A binder for this site on a (p)ppGpp synthase/HD superfamily hydrolase from Hyphomicrobiales has to deal with two kinds of chemistry at once. The target's helices present leucine, isoleucine and phenylalanine side chains close to arginines, hydroxyl groups and a loop aspartate. Covering nonpolar surface is generally favorable, but any polar group covered along with it loses water and needs a new partner.

The target sequence is: MTMLRDAITMAALAHDGQTDKIGAPYIFHPLRVASTFSDEMLQVIAVLHDVVEDTDTALSDIDARFPQAVVNAVEALTRRSEESYKKFIDRVALNPNARLVKIADIRDNLRPGRTPSSAV

The starting design, an 87-residue minibinder, is: DAIRMLRLLRIFFEEAQNKRLNVPFLLGMLEYVRQFYEEFKEDRDTGGDFTEEEREEFLEELDELAEEFEELYEREREEEEEEEEEQ

Predicted structure:
């Protein structure tokens, strides 16, 4: 409970003002991914999974507040600037928690009916 | 899962009310909660795990959350406008 609340606070501040492709607050994507899990550790990782990639948040900020398992999973979920997608996915697959979160992440990104072109 | 999403949005609201978040971002939160209400109300296939009473209670909780986000949004907008007038 407290760990999840801390994660939501960090993500809310980090993603503040960010929007998805249809103009909705970006934070809803990590919240929806987290909602697919009942396990608190996976929920925390899901909430935080894009904060390093898409915001000014550093892994060291996460390391200061969260267990190493969270830090390792978020690090695995953060694509490196010169990393091919295949190498990234192979690296994610080696972390059991990151793998589960990435599968849910991909499923959320494939949701129907959320693109502006499909609404036209 | 709808129940877990509502819980996560409630936690978000509790944290947001103590922070200075972007006013357009708060408006987007309100609009999302209202859309969630409408989609849940119309989506009978996902309501298979809910009794009719549980659906009504869930919709009431979403409506209450939307009202709380609306109040937060209006408060922050008014504070932002007051700050601009003082300059």
């Amino acid at each position: 409970m407290t760990m999840l609340r801390d994660a939501i606070t960090m993500a809310a501040l980090a993603h503040d003002g960010q929007t998805d492709k249809i103009g909705a607050p970006y934070i809803f994507h990590p919240l929806r991914v987290a909602s697919t899990f009942s396990d608190e550790m996976l929920q925390v990782i899901a909430v935080l999974h894009d904060v390093v990639e898409d915001t000014d948040t550093a892994l060291s900020d996460i390391d200061a507040r969260f267990p190493q398992a969270v830090v390792n999973a978020v690090e695995a979920l953060t694509r490196r600037s010169e990393e091919s997608y295949k190498k990234f996915i192979d690296r994610v697959a080696l972390n059991p928690n990151a793998r589960l979160v990435k599968i849910a992440d991909i499923r959320d990104n494939l949701r129907p009916g959320r693109t502006p072109s499909s609404a036209v | 899962d709808a129940i877990r999403m509502l819980r996560l949005l409630r936690i978000f609201f509790e944290e947001a009310q103590n922070k200075r978040l972007n006013v357009p971002f708060l408006l987007g939160m309100l609009e999302y909660v209202r859309q969630f209400y409408e989609e849940f109300k119309e989506d009978r296939d996902t309501g298979g795990d809910f009794t009719e009473e549980e659906r009504e209670e869930f919709l009431e909780e979403l409506d209450e959350l939307a009202e709380e986000f609306e109040e937060l949004y209006e408060r922050e907008r008014e504070e932002e406008e007051e700050e601009e007038e003082e300059q």

All structures and binding outcomes here are computational estimates, and none has been measured. The binder meets the target with its first two helices and the loop between them. Each candidate is made from the running best, initially the starting design, and its mutations carry forward only if it takes that place.

I11Y appears strongly detrimental to predicted binding. Ile11, in the binder's first helix, lies against target Arg5 and Ile8, and with tyrosine there the model cannot place the binder reliably. The longer aromatic side chain may fit poorly where a compact, branched one sat.

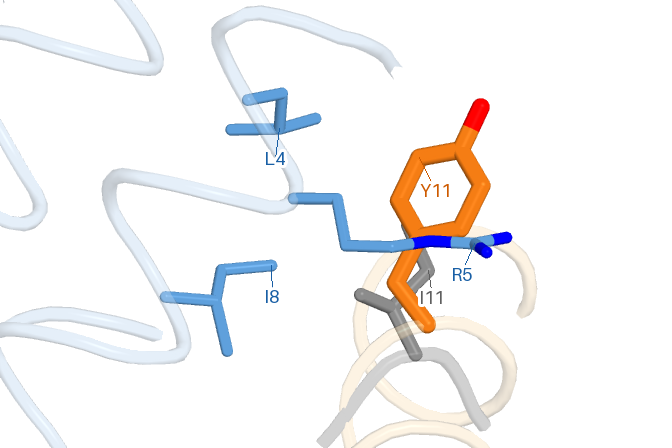
I11Y beside target Leu4, Arg5 and Ile8, with the old side chain in gray, the new one in orange and target residues in blue. Dashes in these pictures mark polar contacts in a single prediction; the text goes by what most predictions agree on, which may be fewer bonds.

Through M5S and L21A the binder is modified at two places, and its predicted affinity falls steeply. First-helix Met5 lies across target Leu31, Arg32 and Ser35, while Leu21 in the connecting loop rests on target Asp16. The candidate has no dependable bound structure. Both mutations remove nonpolar surface, a plausible cause, but their effects cannot be separated.

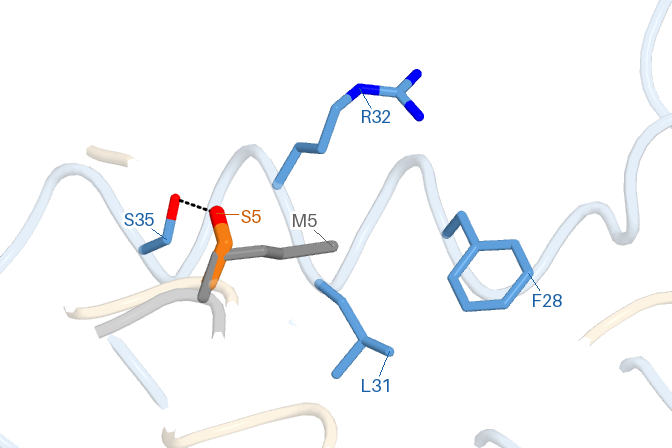
M5S with target Phe28, Leu31, Arg32 and Ser35.

After E15D, the binder is expected to bind far more loosely. Glu15 in the first helix lies against target Arg5 and Thr9, forming a salt bridge with the first and a hydrogen bond with the second. Aspartate keeps the charge but is one methylene shorter, so it may lack the reach or the packing surface. The resulting complex is too uncertain to tell which.

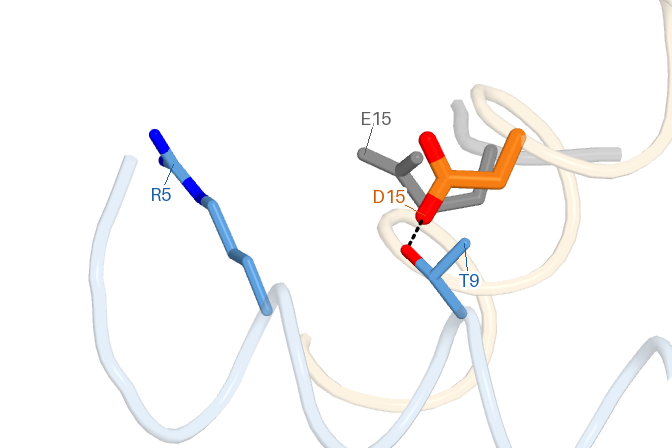
E15D with target Arg5 and Thr9.

Modelling L8Q, K19L and Q35I together suggests much poorer binding. First-helix Leu8 nestles among target Leu4, Leu31, Ala34 and Ser35, the binder's loop residue Lys19 touches target Leu13, and its second-helix Gln35 has no consistent partner. No reliable complex emerges. A polar amide in Leu8's largely nonpolar surroundings is a reasonable suspect, although this candidate does not isolate it.

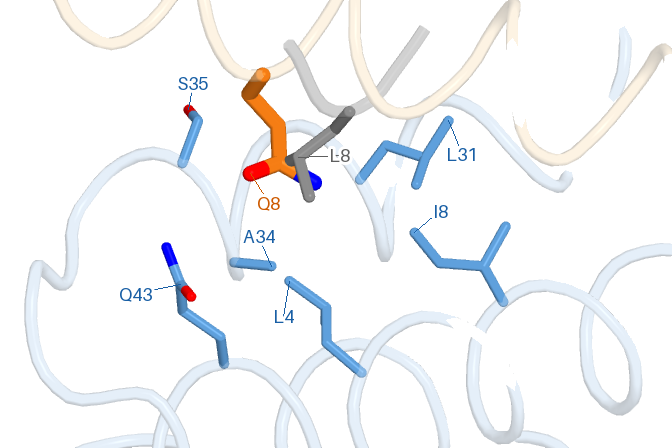
L8Q, overlaid on the earlier design's pose, with target Leu4, Ile8, Leu31, Ala34 and Ser35.

L8N alone appears highly detrimental to predicted binding. Where leucine fitted against target Leu4, Leu31, Ala34 and Ser35, asparagine leaves the binder without a well-defined placement. Both amides tried here are consistent with a cost for burying polar atoms among hydrocarbon side chains. The starting design is still the running best.

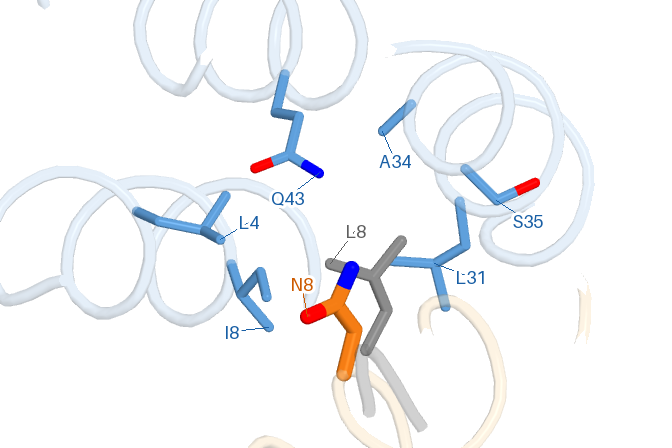
L8N, overlaid on the earlier design's pose, with target Leu4, Ile8, Leu31, Ala34 and Ser35.

With Y32E the binder's second helix is modified, and its predicted affinity rises sharply. Tyr32 rested on target Phe28 and hydrogen-bonded to target Arg32. Glutamate keeps the Phe28 contact, touches target Ala24 and forms a salt bridge with target Arg114. Binder Met5 also gains contact with Phe28, and binder Met29 with target Ile27, so the benefit may come from charge pairing, closer packing nearby, or both. This candidate becomes the running best.

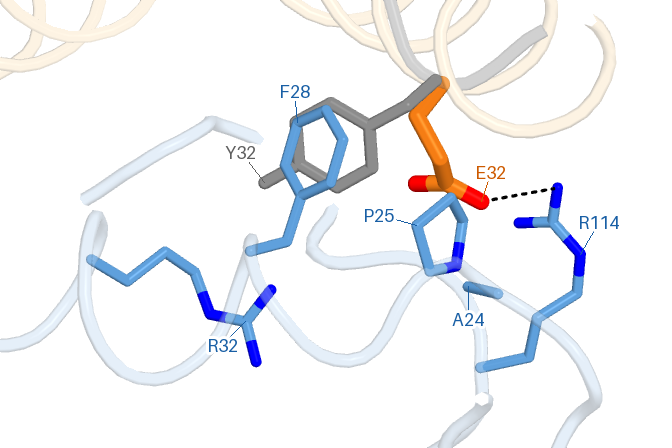
Y32E with target Ala24, Pro25, Phe28, Arg32 and Arg114.

After N18R, the binder is predicted to bind much more loosely. Asn18 in the first helix has no lasting target contact, and arginine only grazes target Thr9. Binder Phe12 gains target Leu31, but binder Met5, Asn22 and Phe25 lose their packing against target Phe28, Gly17 and Ile27, respectively. A peripheral mutation can apparently unsettle distant packing, though the local contacts do not show how.

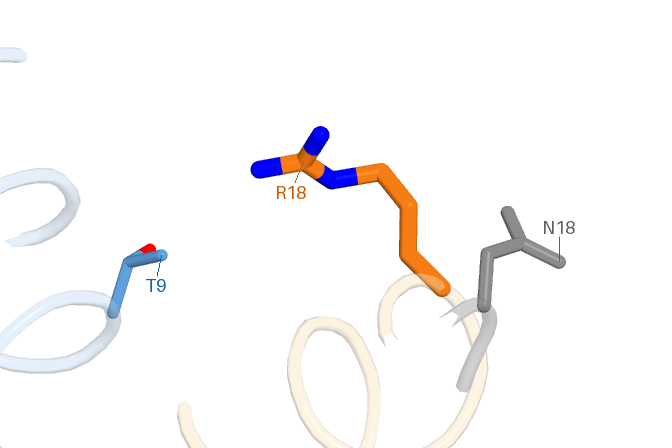
N18R with target Thr9.

Modelling D1E suggests poorer binding to the target. Asp1, at the binder's amino terminus, just brushes target Ser35, whereas the longer glutamate lies against both Ser35 and Thr36. The contacts do not explain the decline, a reminder that touching more of the target need not help.

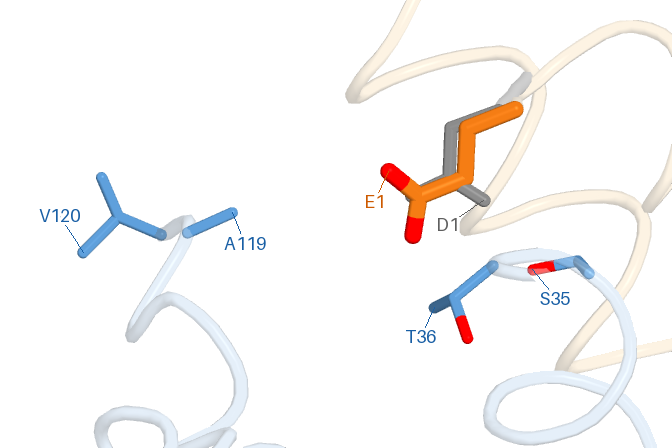
D1E with target Ser35, Thr36, Ala119 and Val120.

I11Y, now in the design carrying Glu32, again appears very detrimental to predicted binding. The isoleucine's fit against target Arg5 and Ile8 gives way to an uncertain complex. The gain on the second helix does not seem to buy tolerance for this change on the first.

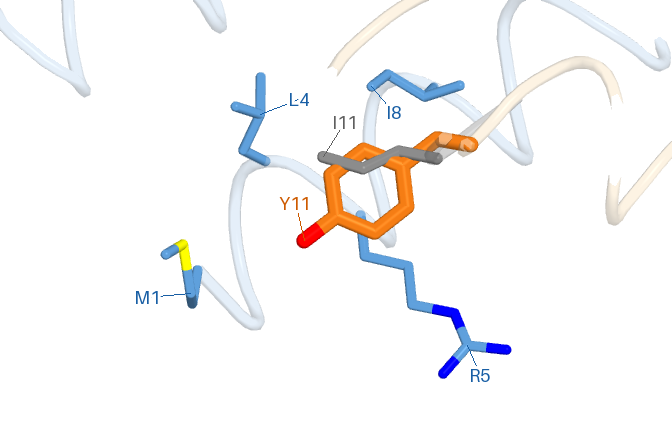
I11Y with target Met1, Leu4, Arg5 and Ile8.

When the binder is modified through both I11Y and M29A, its computed affinity falls a long way. Tyr11 reaches target Leu4 as well as Arg5 and Ile8. In the second helix, Met29 covered target Pro25, Ile27 and Phe28, of which alanine keeps only Phe28. The binder shifts: its Phe12 trades target Ile8 for Phe28, its Glu15 loses the salt bridge to target Arg5, and its Glu32 leaves target Ala24. Since I11Y fares badly alone, the cost of M29A remains unknown.

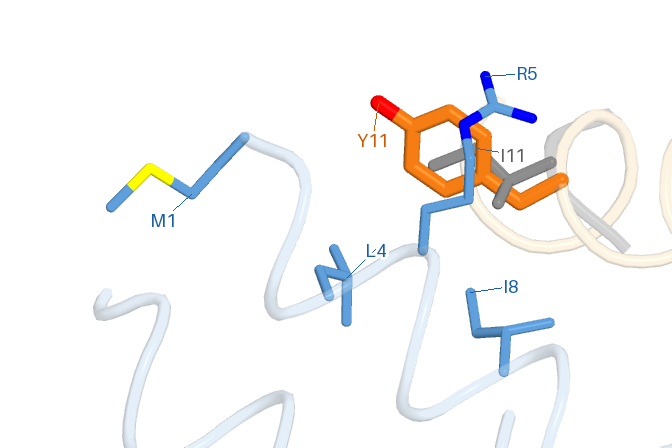
I11Y, from the candidate that also carries M29A, with target Met1, Leu4, Arg5 and Ile8.

After F12L and Q35E, the binder is expected to bind more loosely. First-helix Phe12 spans target Ile8, Ala12 and Ile27, but leucine reaches only Ile8. Binder Glu35 turns a glancing contact with target Arg114 into a salt bridge, while binder Asn22 gains a hydrogen bond to target Asp16 and loses contact with Gly17. The new polar interactions probably fail to repay the loss of the ring's broad coverage.

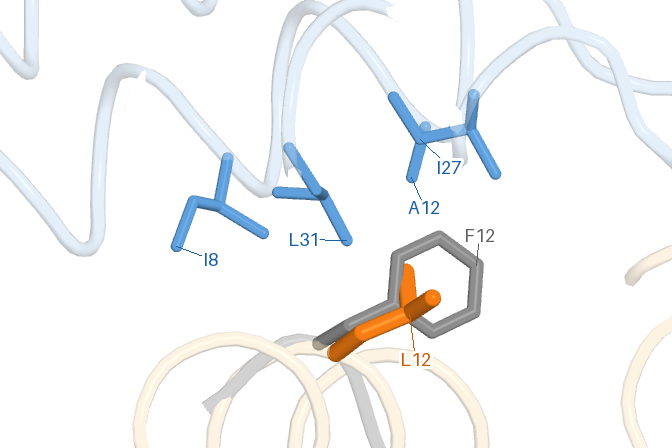
F12L with target Ile8, Ala12, Ile27 and Leu31.

Modelling D1S with F25M suggests better binding. Where Asp1 hardly met target Ser35, Ser1 forms a backbone-to-backbone hydrogen bond with it. In the second helix, Phe25 lay against target Asp16, Gly17, Pro25 and Ile27, and methionine retains Asp16 and Pro25. A small, neutral terminal side chain may let the backbones approach, or flexible methionine may settle more easily than a ring. Neither mutation is isolated, and both join Glu32 in the new running best.

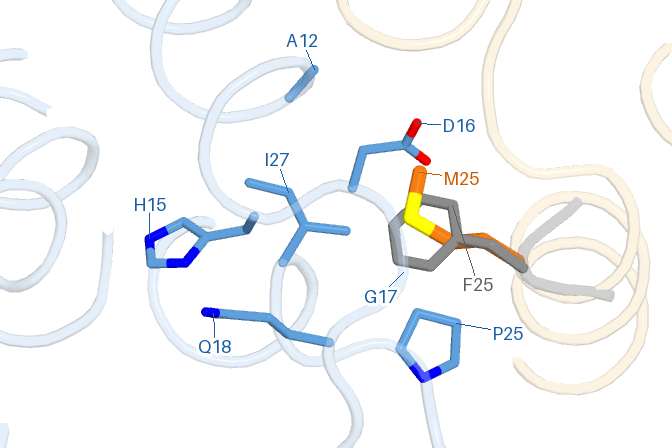
F25M with target Asp16, Gly17, Pro25, Ile27 and their neighbors.

K19M appears markedly detrimental to predicted binding. Methionine touches target Leu13 just as lysine did, but binder Asn22 loses its backbone hydrogen bond to target Asp16 and its contact with Gly17, and binder Met25 also leaves Asp16. The cost seems to lie in how the binder's connecting loop meets the target's loop.

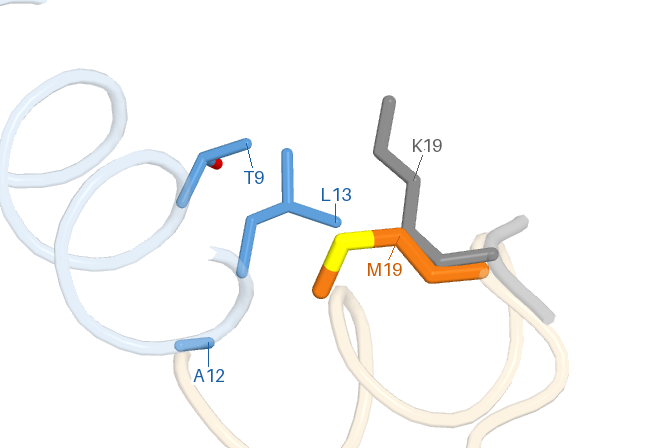
K19M with target Thr9, Ala12 and Leu13.

Through L9F the first helix gains an aromatic ring, and the binder's predicted affinity drops sharply. Both side chains contact target Phe28, but with phenylalanine, binder Ser1 loses its hydrogen bond to target Ser35 and binder Asn22 leaves target Gly17. The extra bulk may nudge the binder away from these outlying partners.

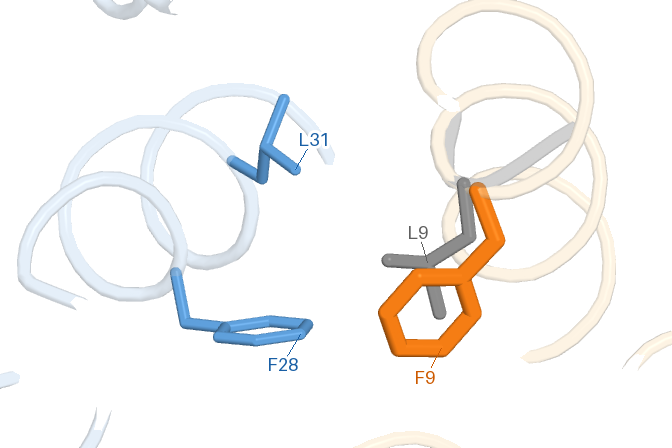
L9F with target Phe28 and Leu31.

After S1G, M5Y and E32D, the binder is predicted to hold the target far more loosely. In the running best, Ser1 bonds to the backbone of target Ser35, Met5 spreads over target Phe28, Leu31, Arg32 and Ser35, and Glu32 touches target Ala24 and Phe28. The candidate yields no trustworthy arrangement to compare. A rigid tyrosine may be unable to follow methionine's path, but any of the three mutations could contribute.

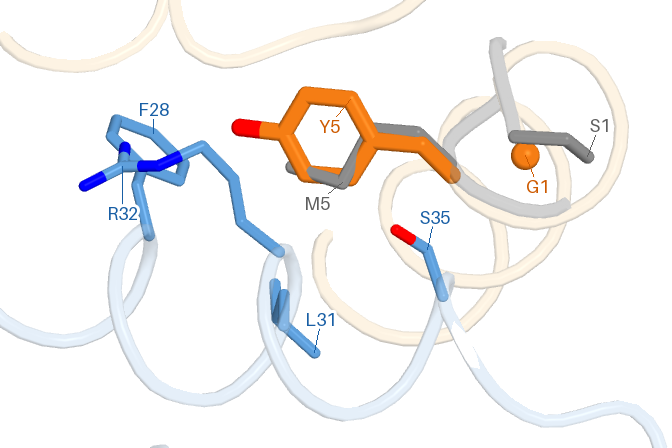
M5Y and S1G with target Phe28, Leu31, Arg32 and Ser35.

Modelling E15L, K19M and E32G together suggests better binding. Binder Leu15 gives up glutamate's salt bridge to target Arg5 and hydrogen bond to Thr9, and lies against target Arg5 and Ile8. Binder Met19 covers target Thr9 and Ala12 in addition to Leu13. Binder Gly32 only skims target Phe28, where glutamate had rested on Ala24 and Phe28, by this stage without its Arg114 salt bridge.

K19M alone was strongly unfavorable, so its effect may depend on its companions. One reading is that Leu15 and Met19 form a continuous nonpolar surface along the target helix. That would also fit E15D, which shortens the side chain while keeping its charge, but a contribution from E32G cannot be excluded. All three mutations enter the running best.

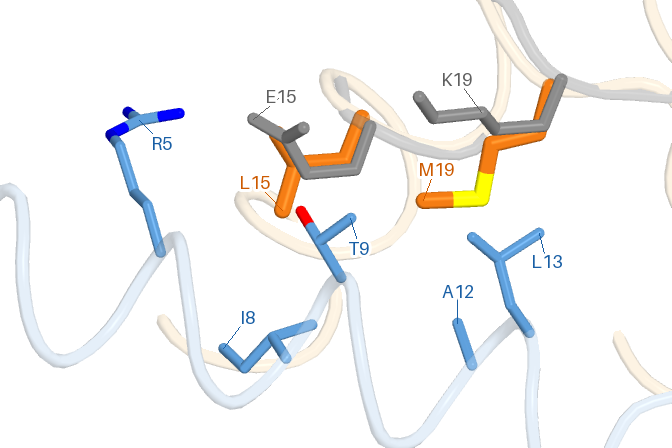
E15L and K19M with target Arg5, Ile8, Thr9, Ala12 and Leu13.

The combination of R4M, I11Y and L27R appears detrimental to predicted binding. First-helix Arg4 hydrogen-bonds to the backbone of target Ser35 and Phe37 and also touches Ser38, whereas methionine, with no side-chain donor, merely rests on Ser35. Tyr11 keeps target Ile8 but exchanges Arg5 for Leu4, and position 27 in the binder's second helix has no regular partner either way. The lost hydrogen bonds and the tyrosine are both plausible causes.

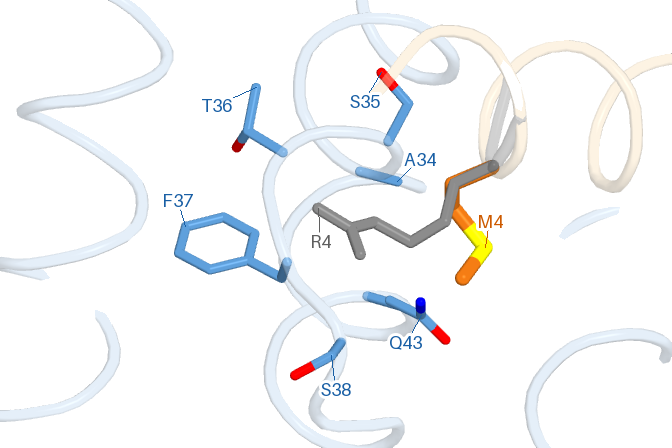
R4M with target Ala34, Ser35, Thr36, Phe37 and Ser38.

The best design overall carries D1S, E15L, K19M, F25M and Y32G relative to the start. It has a confidently modelled interface and is predicted to bind far better than the starting design.

Its sequence is: SAIRMLRLLRIFFELAQNMRLNVPMLLGMLEGVRQFYEEFKEDRDTGGDFTEEEREEFLEELDELAEEFEELYEREREEEEEEEEEQ

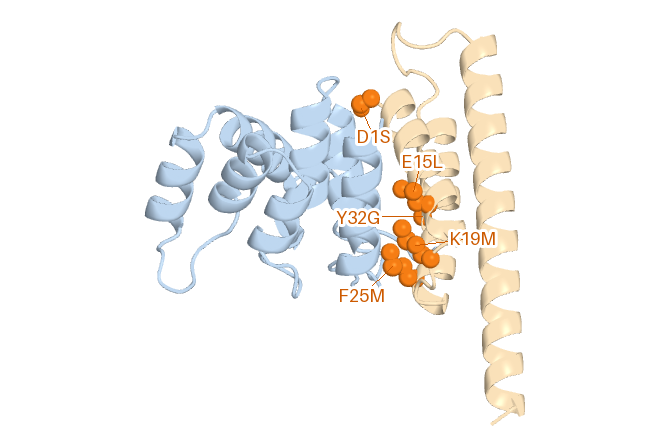
The whole final complex, with the target in pale blue, the binder in pale orange and side chains that differ from the start as orange spheres.

For this target, the predictions favor a closely fitted nonpolar face on the binder's first helix: flexible Met5 and aliphatic Leu8 around target Leu31, Leu9 on target Phe28, compact Ile11 on target Ile8, and aromatic Phe12 reaching from there to target Ala12 and Ile27. Binder Leu15 and Met19 extend that face, though they are supported only as a set with Gly32. From the second helix, Met25 and Met29 cover target Pro25 and Ile27, while position 32 seems to need neither a ring nor a lasting salt bridge.

Around this core, the favored design keeps polar links from binder Arg4 to the backbone of target Ser35 and Phe37, from binder Glu14 to target Arg5, and from binder Asn22 to target Asp16. On the binder, the predictions argue against amides at position 8, aromatic bulk at 9 or 11, aspartate at 15, arginine at 18, glutamate at 1 and methionine at 19 on its own. Less directly, because the mutations came in groups, they also discourage replacing Arg4, Met5 or Phe12.